# Mutating an antibody Fv against a bacterial ribonuclease P protein

The target is the protein component of bacterial ribonuclease P: MKFETLKRKSDFSRVIKEGSCKRDKYLTLYIFKKAETFGLVRIGLGVSKKIGGAVLRNRIKRVLREALRKVEIKSYNNLDILILVKLDIVTASFLEIKNKLEYSLNSFLTGQL

The starting Fv, numbered sequentially along each chain, is: VH: QVQLQQSGPELVRPGVSVKISCKGSGHTSKDYNTHWVRQSHVKSLEWIGVIFPEENDPNYNQRFKGKATMTVDKSSSTAYLELARLTSEDSAIYYCSRTPENQASGFDYWGQGTTLTVSS VL: DIMLTQSPLSLPVSLGDQASISCRSSQGFLYEFVIAIYEWYLQKPGQSPKLLIYKESRRHSGVPDRFSGSGSGTDFILKISRVEAEDLGVYYCFQNFDDEPTFGGGTKLEIK

Computed backbone of the complex, before any changes:
């Protein structure tokens, strides 16, 4: 999927406080649909400090961005998404991560309901 | 109108197991997650875990893995907490609470509590 | 585990007073940019805990506007602008950083 980086602290706060949340073993997802019908998909990634130092966390973020680029979602736009990665991610393969992201995002968007 | 009714108090010996129930009414149960929390005089409130009914996939507090087992019966809107190999340290009031599936946290609804006493 | 330290442990007040209860997390953010989510609960004697504040500052349905929550970083405060008799009991802060939720030890709000 195509997306831009979510960067502002106020946007993170809004997504957490106003968005919907889905939790599982590997991830916590927050999704906030902005009021406009069309717009950008923006994604923020957080990797738990329990996983390791900055070098390892940045490597995991790169893997996650590559997985997200291969995820296919419904043609929704104007979403702010925050993905928090848990310690258990170190036990997951790339394909497991990609499939879980795709399932969780599509399930949430279909049931947004 | 959402109400959570828990099973009655339990007085048991060390080493046995107990199963506590939490029955919901006044809503559909498919969109709620059930949390379990215990309260003792020593440690106050402790989160035990959450069970997601759609996935039937509990997430346990590490300290309660092997001690607690959470299950859900969707047809009766009833959640269960089973506690194994009980000791006096497990004596507490056990609460169930429910949150909407799409809400990060916020225990909106609480059961009345189930008092568990483990004595020799 | 993330420990939440509440202060004070006991808060004697007169009715009509302003009250403040603080909660401090033993750890900062687990994520550099993620704001922690804090909640506040009131438990009256013989009752289950009741949600007061969630998502840091949002009042739960039916909670009077004399209750307010705020915080920054690891420090969080619940304020009661005018204490009423129905506000007496034990207050707990709560956090859920990355599915590792913990409660504070409690603060008893009681009459002088």
């Amino acid at each position: 999927m195509k997306f831009e980086t979510l960067k502002r602290k106020s946007d993170f706060s809004r997504v957490i406080k106003e968005g919907s949340c889905k939790r599982d073993k590997y991830l916590t997802l927050y999704i906030f649909k902005k009021a406009e019908t069309f717009g950008l998909v923006r994604i923020g990634l957080g990797v738990s400090k329990k996983i390791g130092g900055a070098v390892l966390r940045n490597r995991i973020k790169r893997v996650l961005r590559e997985a997200l680029r291969k995820v296919e979602i419904k043609s929704y736009n104007n979403l702010d998404i925050l993905i928090l990665v848990k310690l258990d991610i170190v036990t997951a393969s790339f394909l497991e991560i990609k499939n879980k992201l795709e399932y969780s995002l599509n399930s949430f968007l279909t049931g947004q309901l | 109108q959402v109400q959570l009714q828990q099973s009655g108090p339990e007085l048991v010996r060390p080493g046995v197991s107990v199963k506590i129930s939490c029955k919901g009414s006044g809503h559909t149960s498919k969109d709620y997650n059930t949390h379990w929390v215990r309260q003792s005089h020593v440690k106050s409130l402790e989160w035990i875990g959450v069970i997601f009914p759609e996935e039937n996939d509990p997430n346990y507090n590490q300290r309660f893995k092997g001690k607690a087992t959470m299950t859900v019966d969707k047809s009766s809107s009833t959640a269960y907490l089973e506690l194994a190999r009980l000791t006096s340290e497990d004596s507490a009031i056990y609460y169930c609470s429910r949150t909407p599936e799409n809400q990060a946290s916020g225990f909106d609804y609480w059961g009345q509590g189930t008092t568990l006493t483990v004595s020799s | 585990d993330i420990m939440l330290t509440q202060s004070p442990l006991s808060l004697p007040v007169s009715l009509g007073d302003q009250a403040s209860i603080s909660c401090r997390s033993s750890q900062g953010f687990l994520y550099e940019f993620v704001i922690a989510i804090y909640e506040w609960y009131l438990q009256k004697p013989g009752q289950s805990p009741k949600l007061l504040i969630y998502k840091e500052s949002r009042r739960h349905s039916g909670v009077p506007d004399r209750f307010s929550g705020s915080g920054s970083g690891t420090d969080f405060i619940l304020k009661i602008s005018r204490v009423e008799a129905e506000d007496l009991g034990v207050y707990y802060c709560f956090q859920n950083f990355d599915d590792e939720p913990t409660f504070g030890g409690g603060t008893k709000l009681e009459i002088k």

All structures and binding outcomes here come from computation, not experiment.

## Heavy N102→D + light D98→G + light E100→V

Predicted binding is greatly reduced, and the starting design remains the reference. In that design, heavy N102 in CDR-H3 makes a backbone hydrogen bond with target C21. In CDR-L3, light E100 forms a salt bridge with target K50, while light D98 only grazes the surface. Valine cannot keep that bridge, but the variant cannot be placed reliably, so the cause is uncertain.

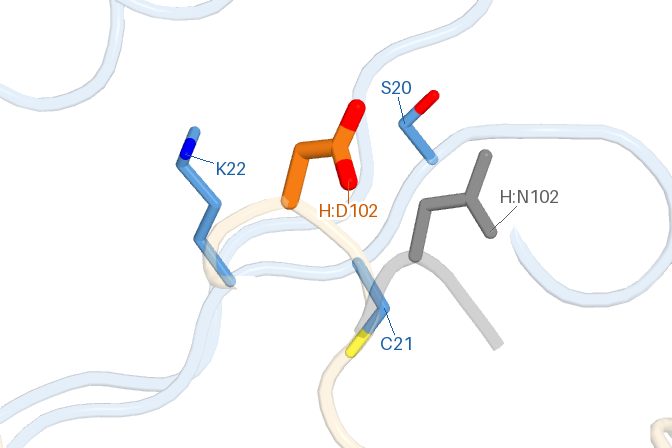
Heavy N102→D near target S20, C21 and K22, with the old side chain gray, the new one orange and the target blue. Dashes in these pictures mark polar contacts in a single prediction; the text follows the consensus of the predictions, so the two can differ.

## Light E56→W + light R58→H

Computed binding goes down. These CDR-L2 residues originally complement neighboring charges on a target helix: light E56 pairs with target K17, and light R58 with target E18. Losing both charged side chains is a plausible cause, although the new arrangement is too uncertain to confirm it.

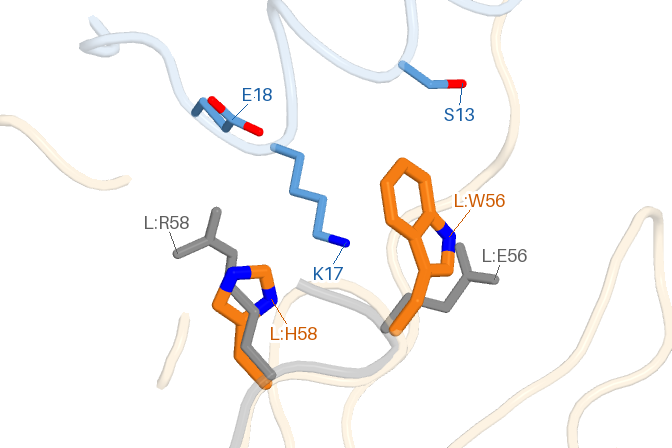
Light E56→W + light R58→H beside target S13, K17 and E18.

## Heavy F52→Q + heavy N102→H

Predicted binding is essentially unchanged, so the reference stays. In CDR-H2, heavy F52 rests against target R23; glutamine instead hydrogen-bonds to that residue's backbone and touches target K22. Heavy H102 bonds to target S20 in place of C21. Heavy D57 and N59 gain contacts while light D99 loses its salt bridges, changes that may cancel.

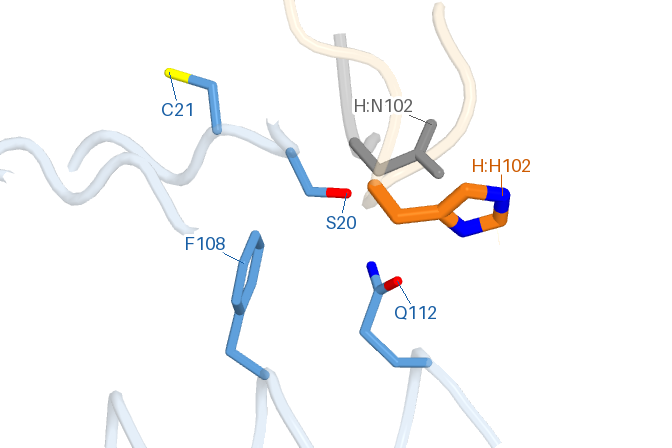
Heavy N102→H with target S20, C21, F108 and Q112.

## Heavy F52→W + light Y31→W

With both rings enlarged, predicted binding is reduced. Heavy F52 lies against target R23, and light Y31 in CDR-L1 covers target G46, V47, S48 and L84. Either tryptophan might crowd its site, but no dependable model of the complex emerges to show this.

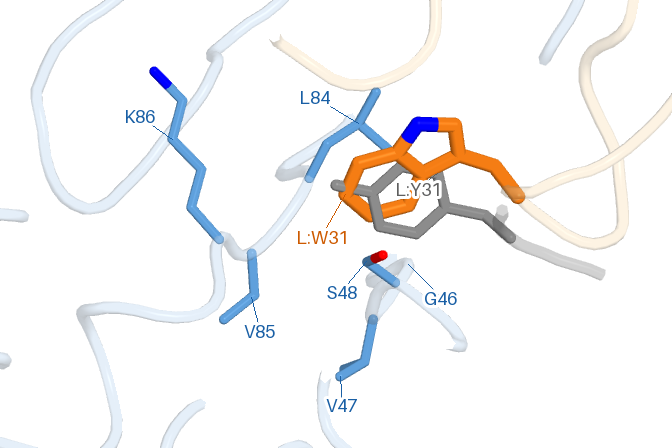
Light Y31→W near target G46, V47, S48, L84 and K86.

## Heavy F52→Y + heavy N102→V + heavy A104→G

Computed binding goes up sharply, and this variant becomes the reference. Heavy Y52 keeps the contact with target R23, extends it to D24 and K25, and hydrogen-bonds to target K86. Tyrosine seems suited to this spot, since its ring can lie along long basic side chains while its hydroxyl takes a polar partner.

Heavy V102 exchanges the backbone bond with target C21 for nonpolar contact with target F108. Heavy G104 gives up the alanine's contacts with target C21, R23 and Y30, perhaps letting the loop settle differently. Elsewhere, heavy E54 reaches target Y103 and heavy D57 pairs with target K25. The gain belongs to the three mutations together.

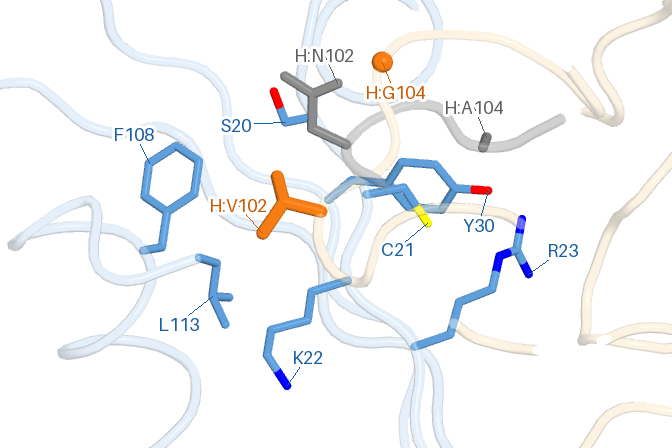
Heavy N102→V + heavy A104→G among target C21, R23, Y30 and F108.

## Heavy D57→N + light F29→Y

Predicted binding is about unchanged from the new reference, which is kept. Heavy N57 still touches target K25 but lacks the charge for a salt bridge. Light Y29 brushes target K49, where phenylalanine had no lasting contact, and light E32 gains a bridge to target R57. The lost bridge appears either dispensable or compensated.

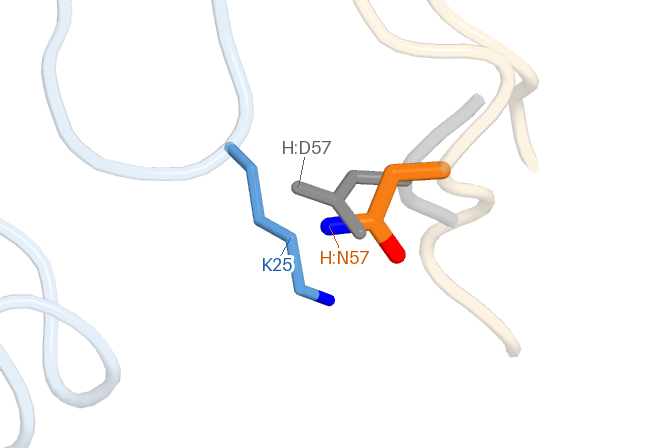
Heavy D57→N beside target K25.

## Light K55→S + light F97→L + light D98→S

Here computed binding goes down. Light S55 stays against target K17, with its backbone partner shifting from target G19 to K17. Light L97 retains target L84 and adds Y30, while light S98 loses the aspartate's slight contacts. Light D99 loses its bridge to target K86, but new hydrogen bonds appear too, so the contacts offer no clear explanation.

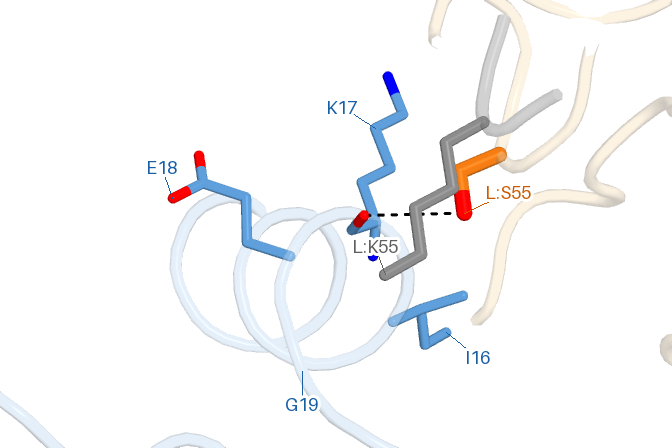
Light K55→S alongside target I16, K17, E18 and G19.

## Heavy S29→F + heavy Q103→G

Predicted binding is reduced, though neither position changes partners. Heavy residue 29 in CDR-H1 makes no steady contact in either form, and heavy G103 preserves the backbone hydrogen bond with target C21. Heavy E54 does lose target Y103. Glycine may loosen CDR-H3, or phenylalanine may disturb CDR-H1.

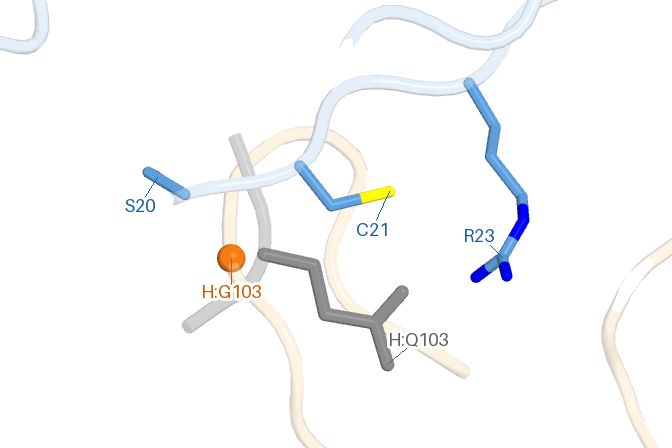
Heavy Q103→G with target S20, C21 and R23.

## Heavy Y52→N + light Y31→W + light E56→D

Computed binding goes down steeply. Light W31 covers the same target residues as tyrosine, and light D56 keeps the bridge to target K17. Heavy N52, however, only skims target K22 and D24, losing the ring's broad contact and the bond to target K86. Heavy E55 also sits near the like charge of target D24, heavy E54 leaves target Y103, and light D99 loses its bridge to target K86. Disruption around heavy position 52 is the likeliest cause.

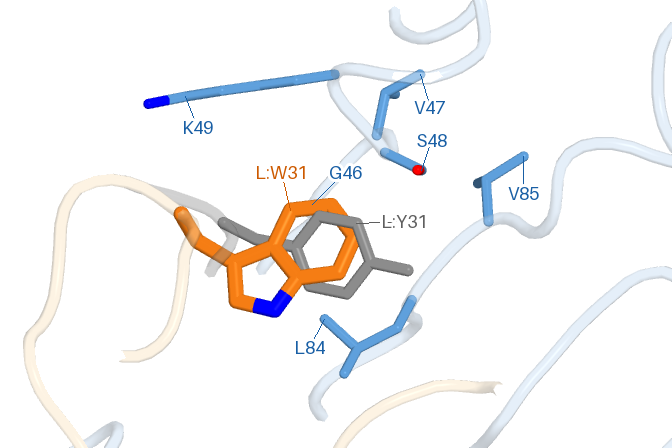
Light Y31→W over target G46, V47, S48 and L84.

## Heavy Y52→L + light Y31→F

Predicted binding is greatly reduced, and the variant's placement is unreliable. Leucine has neither the ring that heavy Y52 lays along target R23 to K25 nor the hydroxyl for target K86. Phenylalanine keeps a ring at light position 31, facing the patch around target G46, so the heavy mutation is the more drastic chemically.

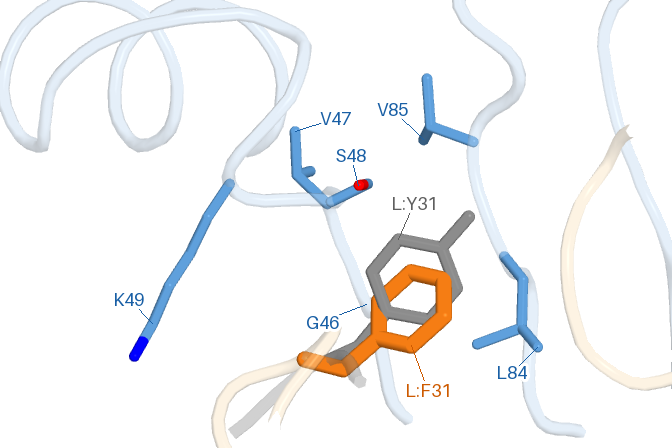
Light Y31→F near target G46, V47, S48 and L84.

## Light Y31→F + light F33→Y + light D98→N

This combination leaves predicted binding roughly unchanged and is not carried forward. Light F31 keeps target G46 and V47 but loses S48 and L84. Light Y33 adds target K7 and K9 to its contact with F12. Light N98, replacing a marginally engaged aspartate, touches target L84 and hydrogen-bonds to target T28 and the V85 backbone. These gains may mask a cost, but tolerance of light F31 here points toward heavy L52 as the previous variant's problem.

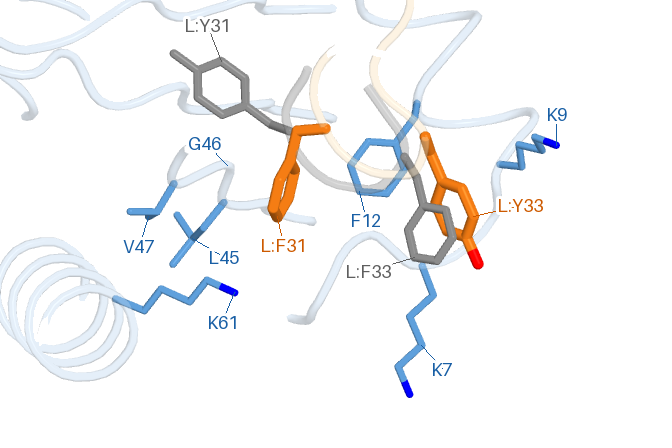
Light Y31→F + light F33→Y with target K7, K9, F12, G46 and V47.

## Heavy E101→F + light F29→V + light E100→P

Computed binding goes down. Heavy E101 lightly touches target C21 to R23, whereas phenylalanine meets target F108. Light V29 gains only a glancing contact with target K49. Light P100 loses the bridge to target K50, and heavy D57 loses contact with target K25. The new aromatic contact apparently fails to cover these losses.

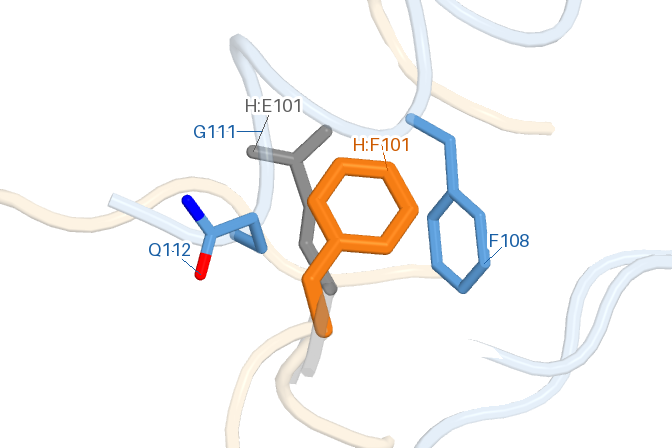
Heavy E101→F near target F108, G111 and Q112, with the old binder laid onto the new pose.

## Heavy E101→W + light E100→P

Predicted binding is again reduced. Heavy W101 lies more fully against target K22 than glutamate does, while light P100 again gives up target K50. Both variants remove two acidic residues facing a lysine-rich surface, which may be their shared weakness, although proline could also distort CDR-L3.

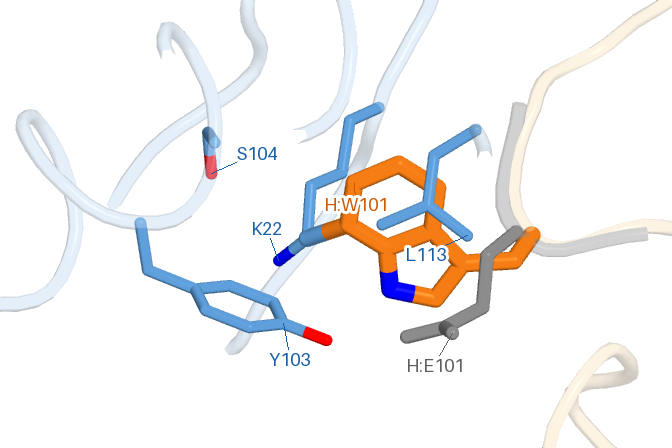
Heavy E101→W with target K22, Y103, S104 and L113.

## Light Y31→H + light E32→D + light F33→G

Despite extensive change to CDR-L1, predicted binding is about unchanged, and the reference stays. Light H31 leaves the patch around target G46 for K49, light D32 keeps a bridge to target K61, and light G33 retains only a trace of the contact with target F12. Light I35 gains target S13, and heavy D57 switches its bridge from target K25 to K100. This loop seems able to sit in several ways.

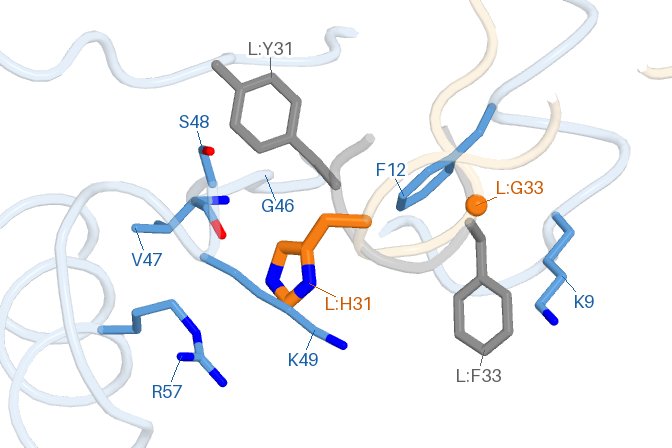
Light Y31→H + light F33→G near target K9, F12, G46 and K49.

## Light F33→G + light D98→G

Predicted binding is improved, making this variant the reference. Light G33 merely brushes target K9 and F12, giving up the ring's contact with F12, and light G98 loses the aspartate's faint contacts. The gains lie in CDR-H2: heavy N59 meets target K25 and hydrogen-bonds to K86, while heavy D57 moves its bridge to target K100. Light D99 loses its bridge to target K86.

Removing side chains may let the Fv seat itself better. Each glycine has already appeared in a variant that brought no gain, so context probably matters.

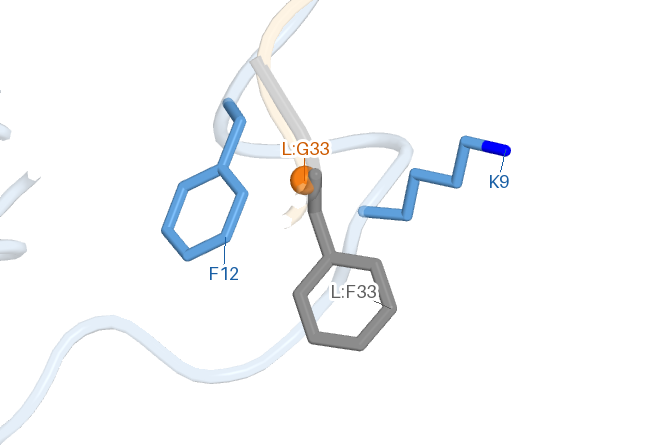
Light F33→G beside target K9 and F12.

## Heavy E101→W + heavy F107→E + light N96→D

Computed binding goes down. In the current reference, heavy E101 touches target K22 and hydrogen-bonds to Y103. Tryptophan loses that bond but adds target S107 and Q112. Light D96 turns a hydrogen bond with target R23 into a salt bridge. Heavy residue 107 makes no steady target contact before or after, though a charge at the base of CDR-H3 could unsettle the Fv itself.

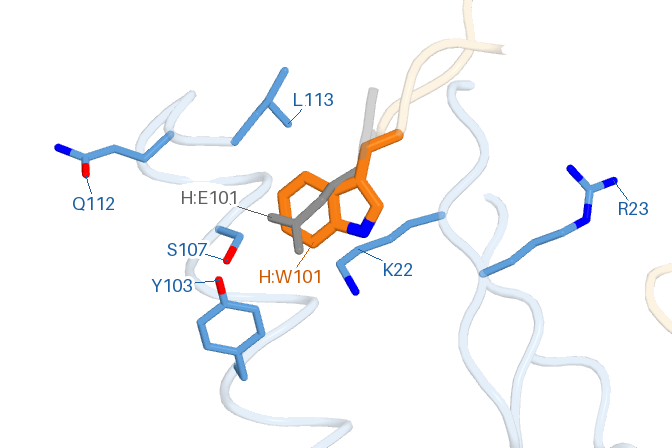
Heavy E101→W among target K22, Y103, S107 and Q112.

## Heavy E54→G + light F29→Q + light I37→L

Predicted binding is essentially unchanged, so the reference stands. Heavy G54 loses target K100 and Y103, and light Q29 weakens the contact with target K9. Light L37 keeps target I16 and adds K17. Light R58 gains a bridge to target E18 as light E56 loses its bridge to K17. Gains and losses may roughly balance.

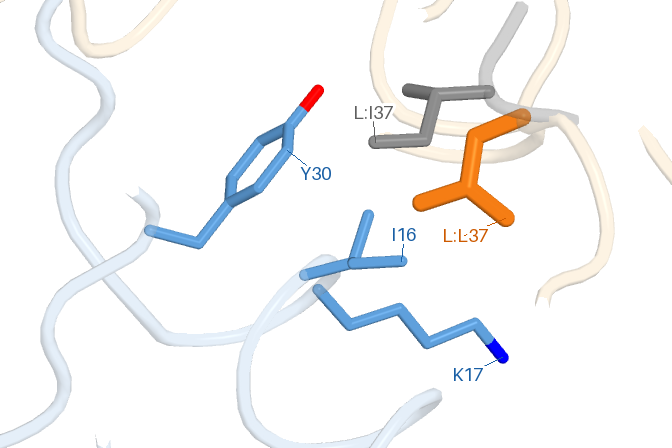
Light I37→L with target I16, K17 and Y30.

## The resulting design and the target's preferences

The best design carries heavy F52→Y + heavy N102→V + heavy A104→G + light F33→G + light D98→G. Its predicted binding is greatly improved over the start, and its interface is modelled with confidence.

Its sequence is: VH: QVQLQQSGPELVRPGVSVKISCKGSGHTSKDYNTHWVRQSHVKSLEWIGVIYPEENDPNYNQRFKGKATMTVDKSSSTAYLELARLTSEDSAIYYCSRTPEVQGSGFDYWGQGTTLTVSS VL: DIMLTQSPLSLPVSLGDQASISCRSSQGFLYEGVIAIYEWYLQKPGQSPKLLIYKESRRHSGVPDRFSGSGSGTDFILKISRVEAEDLGVYYCFQNFGDEPTFGGGTKLEIK

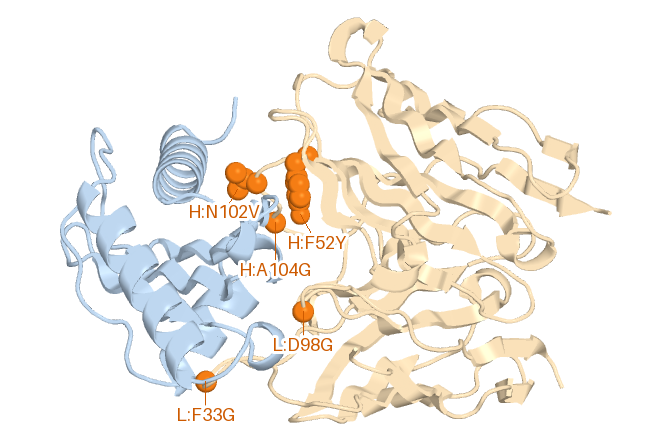
The whole final complex, target pale blue and binder pale orange, with side chains that differ from the start as orange spheres.

The predictions favor tyrosine at heavy 52, lying along target R23 to K25 and bonding to K86. Polar neighbors support it: heavy N59 bonds to target K86 and D88, and heavy E54 and D57 pair with target K100, though each acid can be lost in some combinations. In CDR-H3, heavy V102 and G104 are favored alongside Y52, with heavy Q103 bonding to target C21 and R23.

On the light chain, the models favor aromatic or aliphatic groups against the target's nonpolar patches: light Y31 and V34 around target L84, and light I37 and F97 at target I16. Light K55, E56 and R58 supply polar partners around target K17, while light 33 and 98 do well together as glycines.

The predictions argue against replacing heavy Y52 with asparagine or leucine, putting a large aromatic at heavy 101, removing light E100, or stripping both charges from light 56 and 58. Each warning rests on combined mutations. Throughout, extra contacts alone are a poor guide to predicted binding.